# Gripping the helical face of a heavy-metal-associated domain

How do you hold on to a surface made largely of small side chains, exposed backbone and acids? That is the problem posed by this site on a heavy-metal-associated domain-containing protein from Micromonospora endolithica. Alanines offer little to grip, and polar groups give up their water reluctantly unless a partner is well placed. All the structures and binding effects here are computed, not measured.

The target sequence: MCTSETSCGCATSADTAGSATSAPDGIRTTYTVSGMTCGGCAKSVSGYISALAGVTGVEVNVTDGAVTVTSDAALETAEVRSAVEQAGYQLVS

The starting binder, 81 residues long: SPPPAEAEKQIRIVIRVNVNNAKRKIRRIIRRGGGREAIRRVAEAVRRHIERKAAEIFGRNIPPRIRRAIEDAIEELLRLG

The predicted pose of the binder on its target:
Amino acid sequence: MCTSETSCGCATSADTAGSATSAPDGIRTTYTVSGMTCGGCAKSVSGYISALAGVTGVEVNVTDGAVTVTSDAALETAEVRSAVEQAGYQLVS
Amino acid sequence: SPPPAEAEKQIRIVIRVNVNNAKRKIRRIIRRGGGREAIRRVAEAVRRHIERKAAEIFGRNIPPRIRRAIEDAIEELLRLG
């Protein structure tokens, strides 16, 4: 419940409202990756995953070990796993 | 001036990732009795994707070393069939 405490931040900083919230945004899939301990690890993983065909965005949360991949088409888990392993990490999920 | 080392590193990552994925697809095709045309289609799709990435990184003047690396990678895929 975040009604009266005012610390619930679903904040909207909409500067360029015309383009920022496009309805078609692709498929988002979240993977759990073990072995990431720093920001340099996130950049490496992002570089390998963005090399995959169809990927339009990669978001990495090093704290949680979560990688969210936005793509135009469904990705095969084997393709994502291979990219993560080539980056030096392991796909858990 | 020469292209940044990061640009060459990124394109080599693109080549490695997509070639490894393509090899997996081609071996699956062969195991299921697929023909050379299916293999060629996989190789062509990979080539098109890698060339698109190279154009994004290098623009119109993709270094000859990179073009040769792409050709070698595609030839390797076709040799699997």

The binder's first helix lies across the target's Tyr48, Ala51 and Leu52 and reaches its acidic Glu76 and Glu79. The second helix meets the target backbone around Ser50 and Ala51. Every mutation is in the binder, and each variant is built on the running best, initially the starting design.

## Along the binder's first helix

Do Arg24Gln, Lys25Arg and Lys53Ser make a better or a worse binder? A much worse one, by prediction. In the starting binder, Arg24 grazes the target's Ala78 and Ser82, Lys25 forms a salt bridge with its Glu79, and Lys53 hydrogen-bonds to its Ser50 backbone. Serine may be too short for that bond, but the variant has no reliable modelled placement, so its new contacts are unknown.

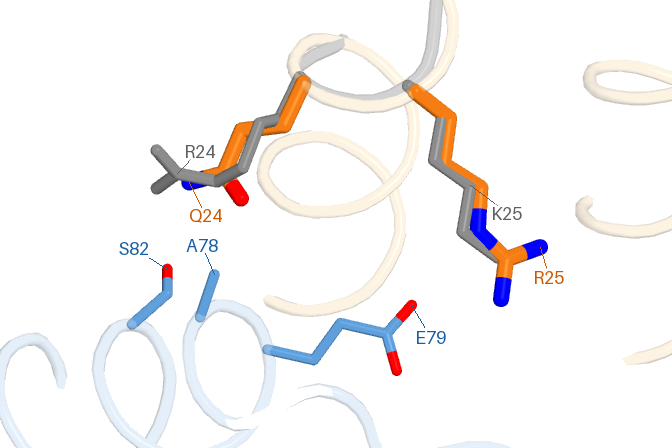
Arg24Gln and Lys25Arg overlaid on the earlier pose near target Ala78, Glu79 and Ser82, with old side chains gray, new ones orange and target residues blue. The close-ups each come from a single predicted structure, whose polar contacts are dashed; the discussion ignores those that don't recur across predictions.

How does the variant with Gln10Met, Val17Arg and Lys53Ile stack up against the running best? Far behind in predicted binding, with no dependable pose. The binder's Val17 nestles against the target's Tyr48, Ala51 and Leu52, probably an awkward place for a long, charged arginine. Methionine and isoleucine also cannot make the side-chain hydrogen bonds that Gln10 and Lys53 donate to the target backbone.

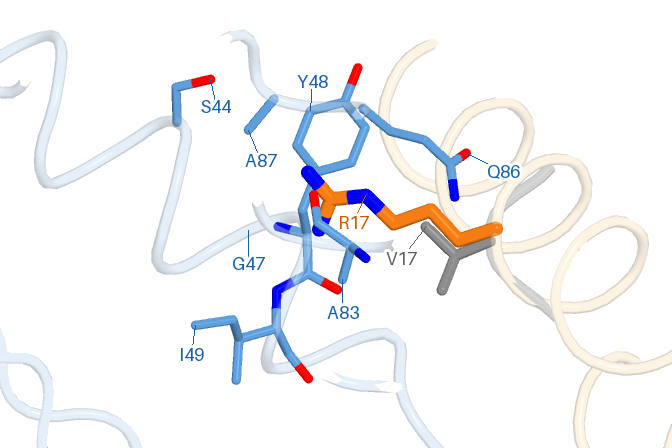
Val17Arg overlaid on the earlier pose, near target Gly47, Tyr48, Ala83 and Gln86.

Are Arg16Leu, Val17Ser and Asn21Tyr bad news for binding? Yes, predicted binding suffers badly, and the pose becomes uncertain. The original Arg16 rests against the target's Gln86, and Asn21 against its Glu79. Tyrosine may crowd the latter spot, while serine offers the hydrophobic patch less nonpolar surface than Val17 does.

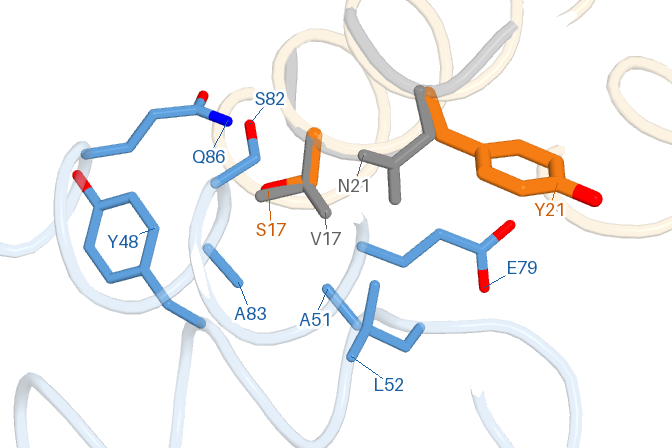
Val17Ser and Asn21Tyr overlaid on the earlier pose, near target Tyr48, Leu52 and Glu79.

Is the combination of Glu6Leu, Asn20Thr and Gly81Gln harmful or helpful? Helpful, the prediction says, and it becomes the running best. The binder's Asn20 hydrogen-bonds to the target's Gln86; Thr20 only brushes Gln86 and Ser82, and Arg16 takes up a bond to Gln86 instead. Position 6 loses a faint touch on the target's Lys43, position 81 has no lasting contact either way, and the binder's Gln10 lets go of the target's Gly47. These shifts do not obviously explain the gain.

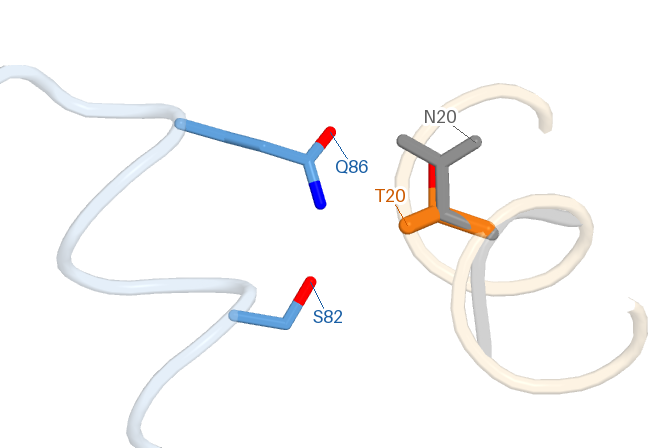
Asn20Thr beside target Ser82 and Gln86.

## The salt bridges and their neighbors

Would Lys25Arg, His49Tyr and Asp72Arg improve the binder or worsen it? They are predicted to worsen it greatly, leaving no trustworthy pose. The binder's His49 hydrogen-bonds to the target's Ala51 backbone and leans on its Ala53, while Asp72 makes no lasting contact. Arginine at 25 keeps the charge facing the target's Glu79 but changes its shape and reach. This variant alone cannot say which change matters.

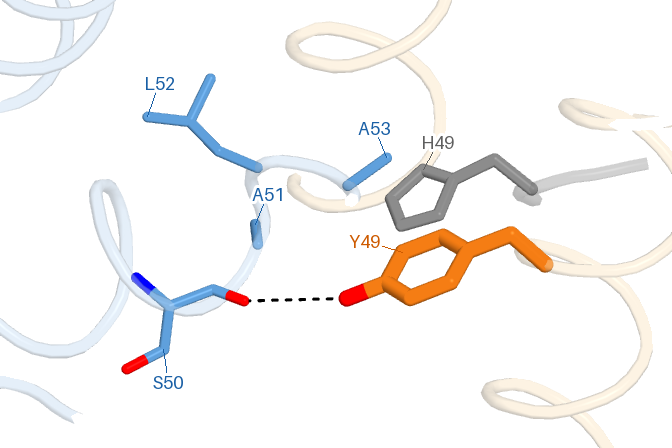
His49Tyr beside target Ser50, Ala51, Leu52 and Ala53.

Where do Val17Ile, Lys25Glu and Gln81Gly leave the design relative to the running best? Far behind, computationally, and without a credible placement. Isoleucine adds just one carbon at the hydrophobic patch, and position 81 has no steady contact to lose. The likeliest trouble is Glu25, which swaps the partner of the target's Glu79 for a like charge.

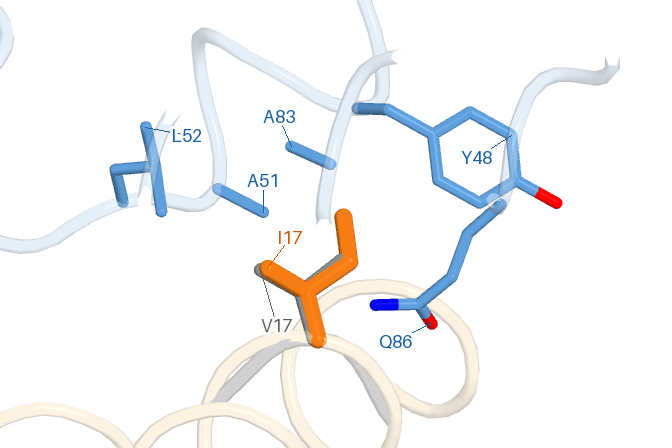
Val17Ile overlaid on the earlier pose, near target Tyr48, Ala51 and Leu52.

Do Arg16Glu, Asn21Gln and Lys25Gln spell trouble? Yes, modelled binding drops sharply, though here there is a pose to inspect. Glu16 loses the hydrogen bond to the target's Gln86, neutral Gln25 only skims Glu79, and the binder's Lys53 releases the target's Ser50. In return, Gln21 adds packing on the target's Leu52 and a bond to its Glu79 backbone, and Thr20 packs on and bonds to its Gln86. Those gains apparently cannot offset the lost salt bridge and hydrogen bonds.

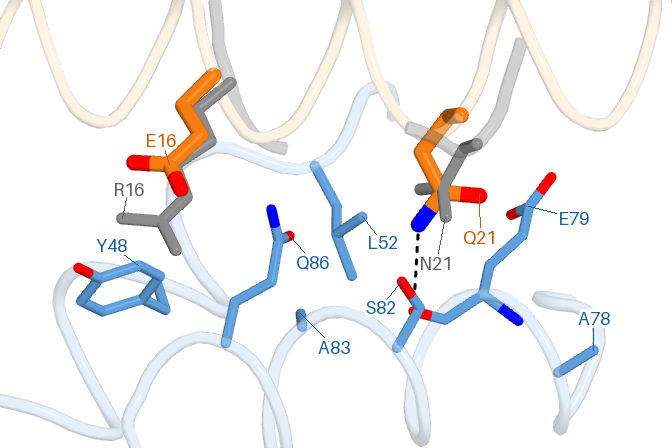
Asn21Gln and Arg16Glu near target Tyr48, Leu52, Glu79 and Gln86.

## The hydrophobic patch and the backbone beside it

Do Val14Tyr, Val17Phe and Lys25Tyr harm or help? They do great harm in the prediction, and no clear pose emerges. The binder's two valines both sit against the target's Ala51, where aromatic rings may be too bulky to let the helix settle. Tyr25 also has no positive charge to offer the target's Glu79.

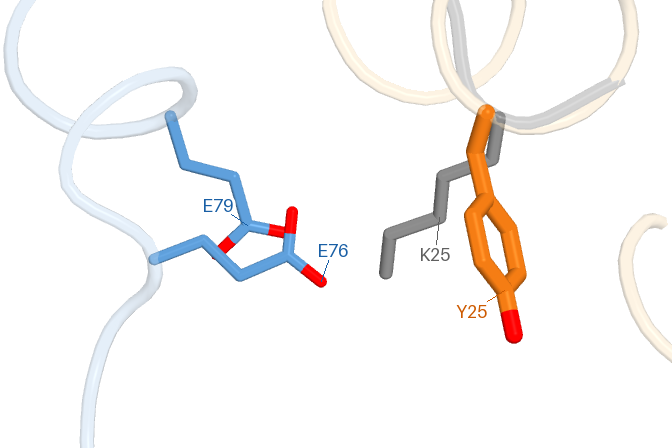
Lys25Tyr overlaid on the earlier pose, near target Glu76 and Glu79.

Is the binder better or worse with Val17Gln, Lys25His and Arg28Val? Far worse, as modelled, with its placement unresolved. Arg28 normally pairs with the target's Glu76, so valine here and a mostly neutral histidine at 25 probably remove both salt bridges. Glutamine meanwhile brings a polar amide to the hydrophobic patch.

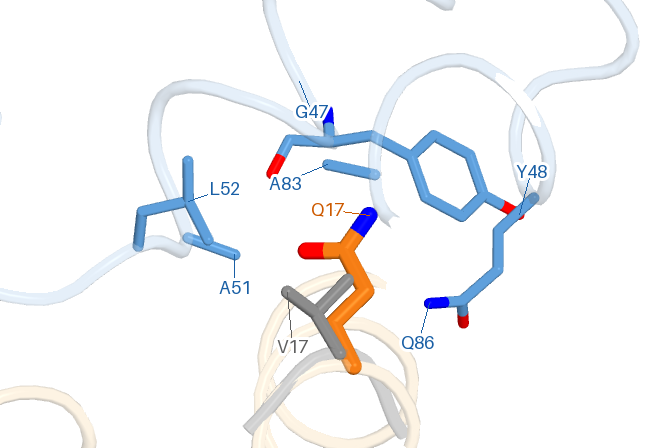
Val17Gln overlaid on the earlier pose, near target Tyr48, Ala51 and Leu52.

How does a variant carrying Gln10Met, His49Tyr and Lys53Arg compare with the running best? It comes out ahead in predicted binding, and all three mutations carry forward. Tyr49 keeps histidine's contacts with the target's Ala51 and Ala53, and adds packing on Leu52 and a hydrogen bond to that residue's backbone. Arg53 preserves the bond to the target's Ser50, while Met10, like the glutamine it replaces, has no lasting contact. Tyrosine's longer reach is a plausible source of the gain, though it is not tested alone.

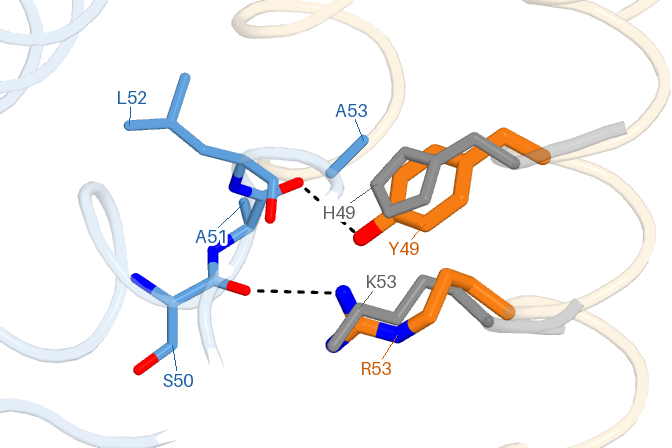
His49Tyr and Lys53Arg beside target Ser50, Ala51, Leu52 and Ala53.

Is it bad news to introduce Asn21Thr, Tyr49Phe and Arg53Leu? Yes, expected binding falls steeply, and the pose is in doubt. Phenylalanine keeps the ring but lacks the hydroxyl, and leucine has no side-chain donor, so the second helix probably loses its bonds to the target backbone. Threonine also alters the side chain resting on the target's Glu79.

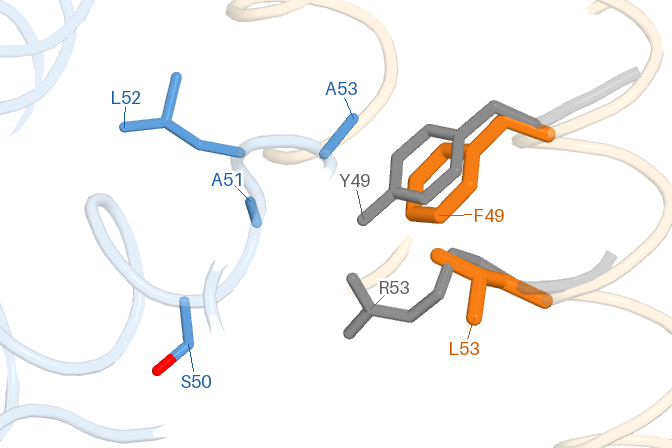
Tyr49Phe and Arg53Leu overlaid on the earlier pose, near target Ser50 through Ala53.

Are Ile13Gln, Lys25Arg and Arg53Leu harmful or helpful? Very harmful, by computation, with no convincing pose. The binder's Ile13 covers the target's Tyr48, a job less suited to polar glutamine. Leu53 again gives up the donor for the target's Ser50, so the arginine facing Glu79 cannot be judged separately.

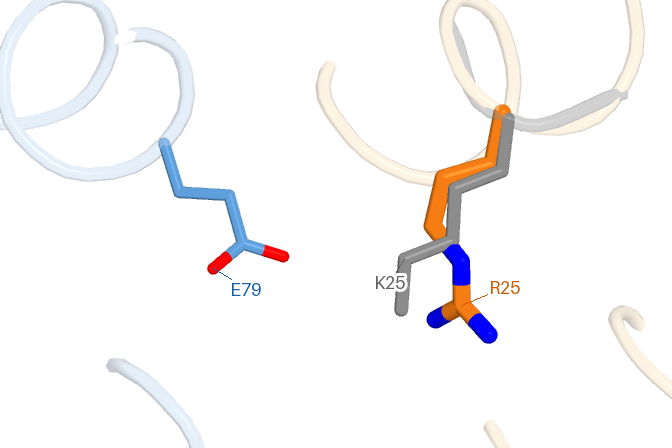
Lys25Arg overlaid on the earlier pose, near target Glu79.

## Around the target's Glu79 and Ala51

Do Thr20Arg, Asn21Ser and Lys25Arg yield a stronger or a weaker binder? A much weaker one is predicted, and it finds no reliable placement. The binder's Thr20 lightly touches the target's Ser82 and Gln86, while Asn21 and Lys25 both meet its Glu79. Serine may lose packing and the arginines may fit poorly; keeping a positive charge at 25 is evidently no guarantee.

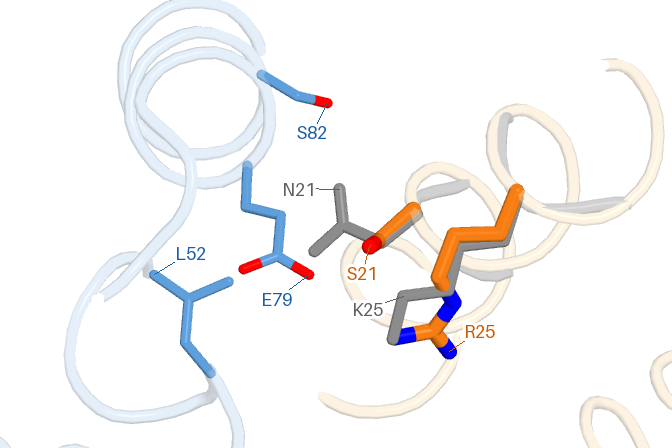
Asn21Ser and Lys25Arg overlaid on the earlier pose, near target Leu52, Glu79 and Ser82.

How do Val17Gln, Lys25Asn and Arg28Leu fare against the running best? They trail far behind in the prediction, with no settled pose. Neither asparagine nor leucine can form a salt bridge with the target's Glu79 or Glu76, and glutamine again replaces the valine on the hydrophobic patch. Any of these losses could contribute.

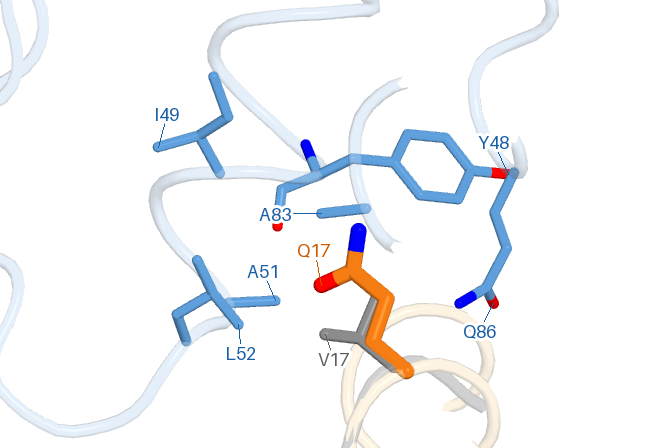
Val17Gln overlaid on the earlier pose, near target Tyr48, Ala51, Leu52 and Ala83.

Should Asn18Phe, Asn21His and Tyr49Leu worry us? Yes, computed binding suffers heavily, and the placement is unclear. The binder's Asn18 and Tyr49 both hydrogen-bond to the target's Ala51 backbone. Nonpolar replacements could cover that backbone without satisfying it, while histidine puts a ring where Asn21 meets the target's Glu79.

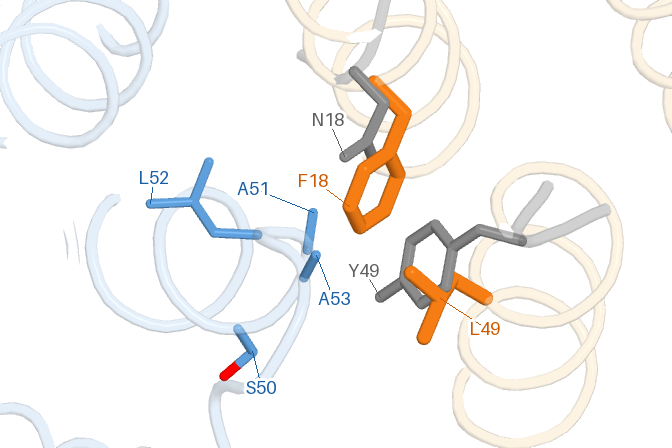
Tyr49Leu and Asn18Phe beside target Ser50, Ala51, Leu52 and Ala53.

## Charges on and off the interface

Do Arg41Glu, Ala45Arg and Asp72Arg hurt or help? They are predicted to help, and this variant becomes the running best. None of these binder positions holds a steady target contact before or after, so the contacts offer no explanation. Glu41 and Arg45 lie a helical turn apart and might steady the second helix, and the added net positive charge might suit the acidic target. With His49Tyr and Asp72Arg now each part of an improvement, Lys25Arg is the main suspect in the earlier variant that combined all three.

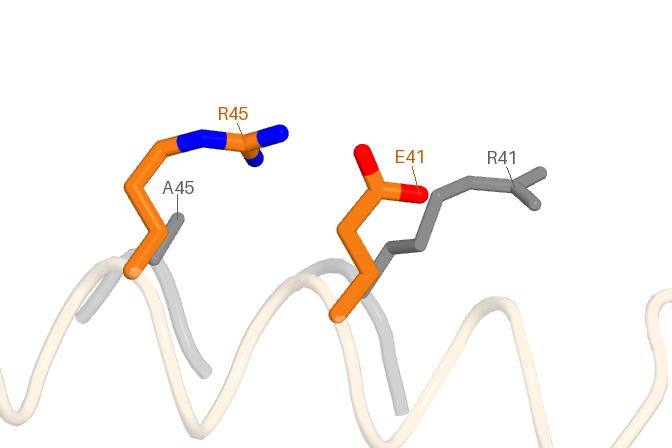
Arg41Glu and Ala45Arg, with no target residue close enough to be drawn.

Is the binder better or worse off with Asn21Ser, Lys25Glu and Arg28Glu? Much worse off, according to the prediction, and without a dependable pose. Both salt-bridge partners of the target's Glu79 and Glu76 become acids, probably turning attraction into repulsion. Serine also shortens the binder's other side chain touching Glu79.

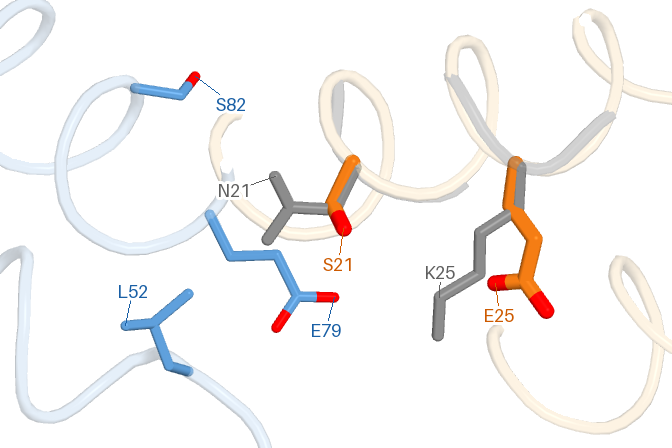
Asn21Ser and Lys25Glu overlaid on the earlier pose, near target Leu52, Glu79 and Ser82.

How does the variant with Val14Met, Arg24Leu and Lys25His measure up to the running best? It is predicted to land far behind, its pose uncertain. In the running best, Val14 sits on the target's Ala51 and Arg24 rests against its Ala78. Both replacements reshape that packing, and histidine is probably too short and too weakly charged to pair with the target's Glu79 as lysine does.

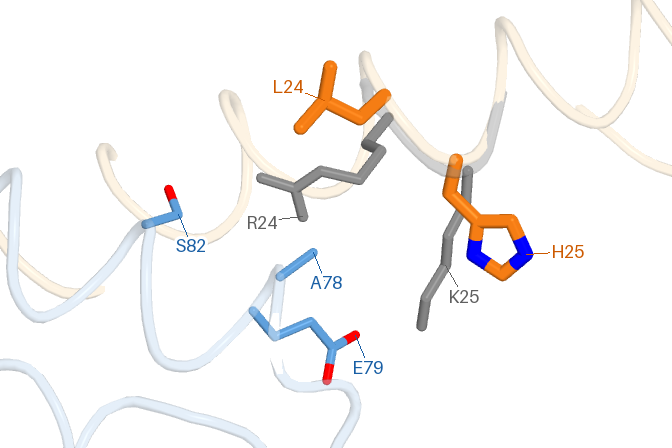
Lys25His and Arg24Leu overlaid on the earlier pose, near target Ala78, Glu79 and Ser82.

## What this target wants

The best design overall carries Glu6Leu, Gln10Met, Asn20Thr, Arg41Glu, Ala45Arg, His49Tyr, Lys53Arg, Asp72Arg and Gly81Gln. It has a confidently modelled interface and is predicted to bind far better than the starting design.

Its sequence: SPPPALAEKMIRIVIRVNVTNAKRKIRRIIRRGGGREAIREVAERVRRYIERRAAEIFGRNIPPRIRRAIERAIEELLRLQ

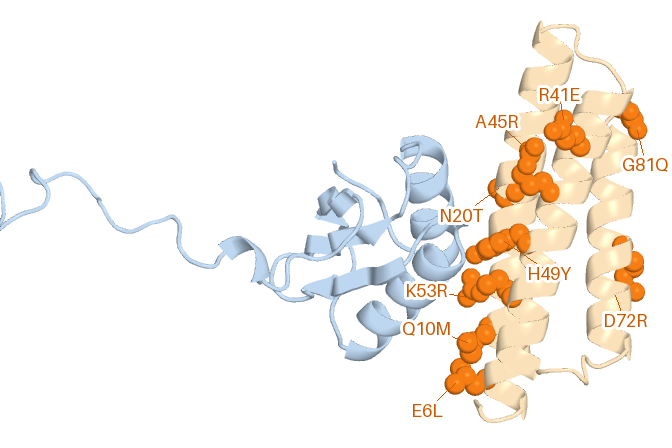
The whole final complex, with the target pale blue, the binder pale orange and side chains that differ from the start shown as orange spheres.

The predictions favor compact hydrophobic side chains on the binder's first helix: Ile13, Val14 and Val17, covering the target's Tyr48, Ala51 and Leu52. Farther along, they favor Asn21 against the target's Glu79, Arg24 against its Ala78, and positive charges at Lys25 and Arg28 to pair with its Glu79 and Glu76. The target's exposed backbone from Ser50 to Leu52 is best served by hydrogen-bond donors with enough reach, namely the binder's Asn18, Tyr49 and Arg53.

Because the mutations come in threes, the cautions are inferences. The predictions argue against polar or bulky residues on the hydrophobic patch, nonpolar replacements for the backbone donors, and neutral or acidic residues opposite the glutamates. Even conservative swaps deserve care at Val17 and Lys25: every variant that changes either is predicted to bind far worse, including those with isoleucine at 17 or arginine at 25.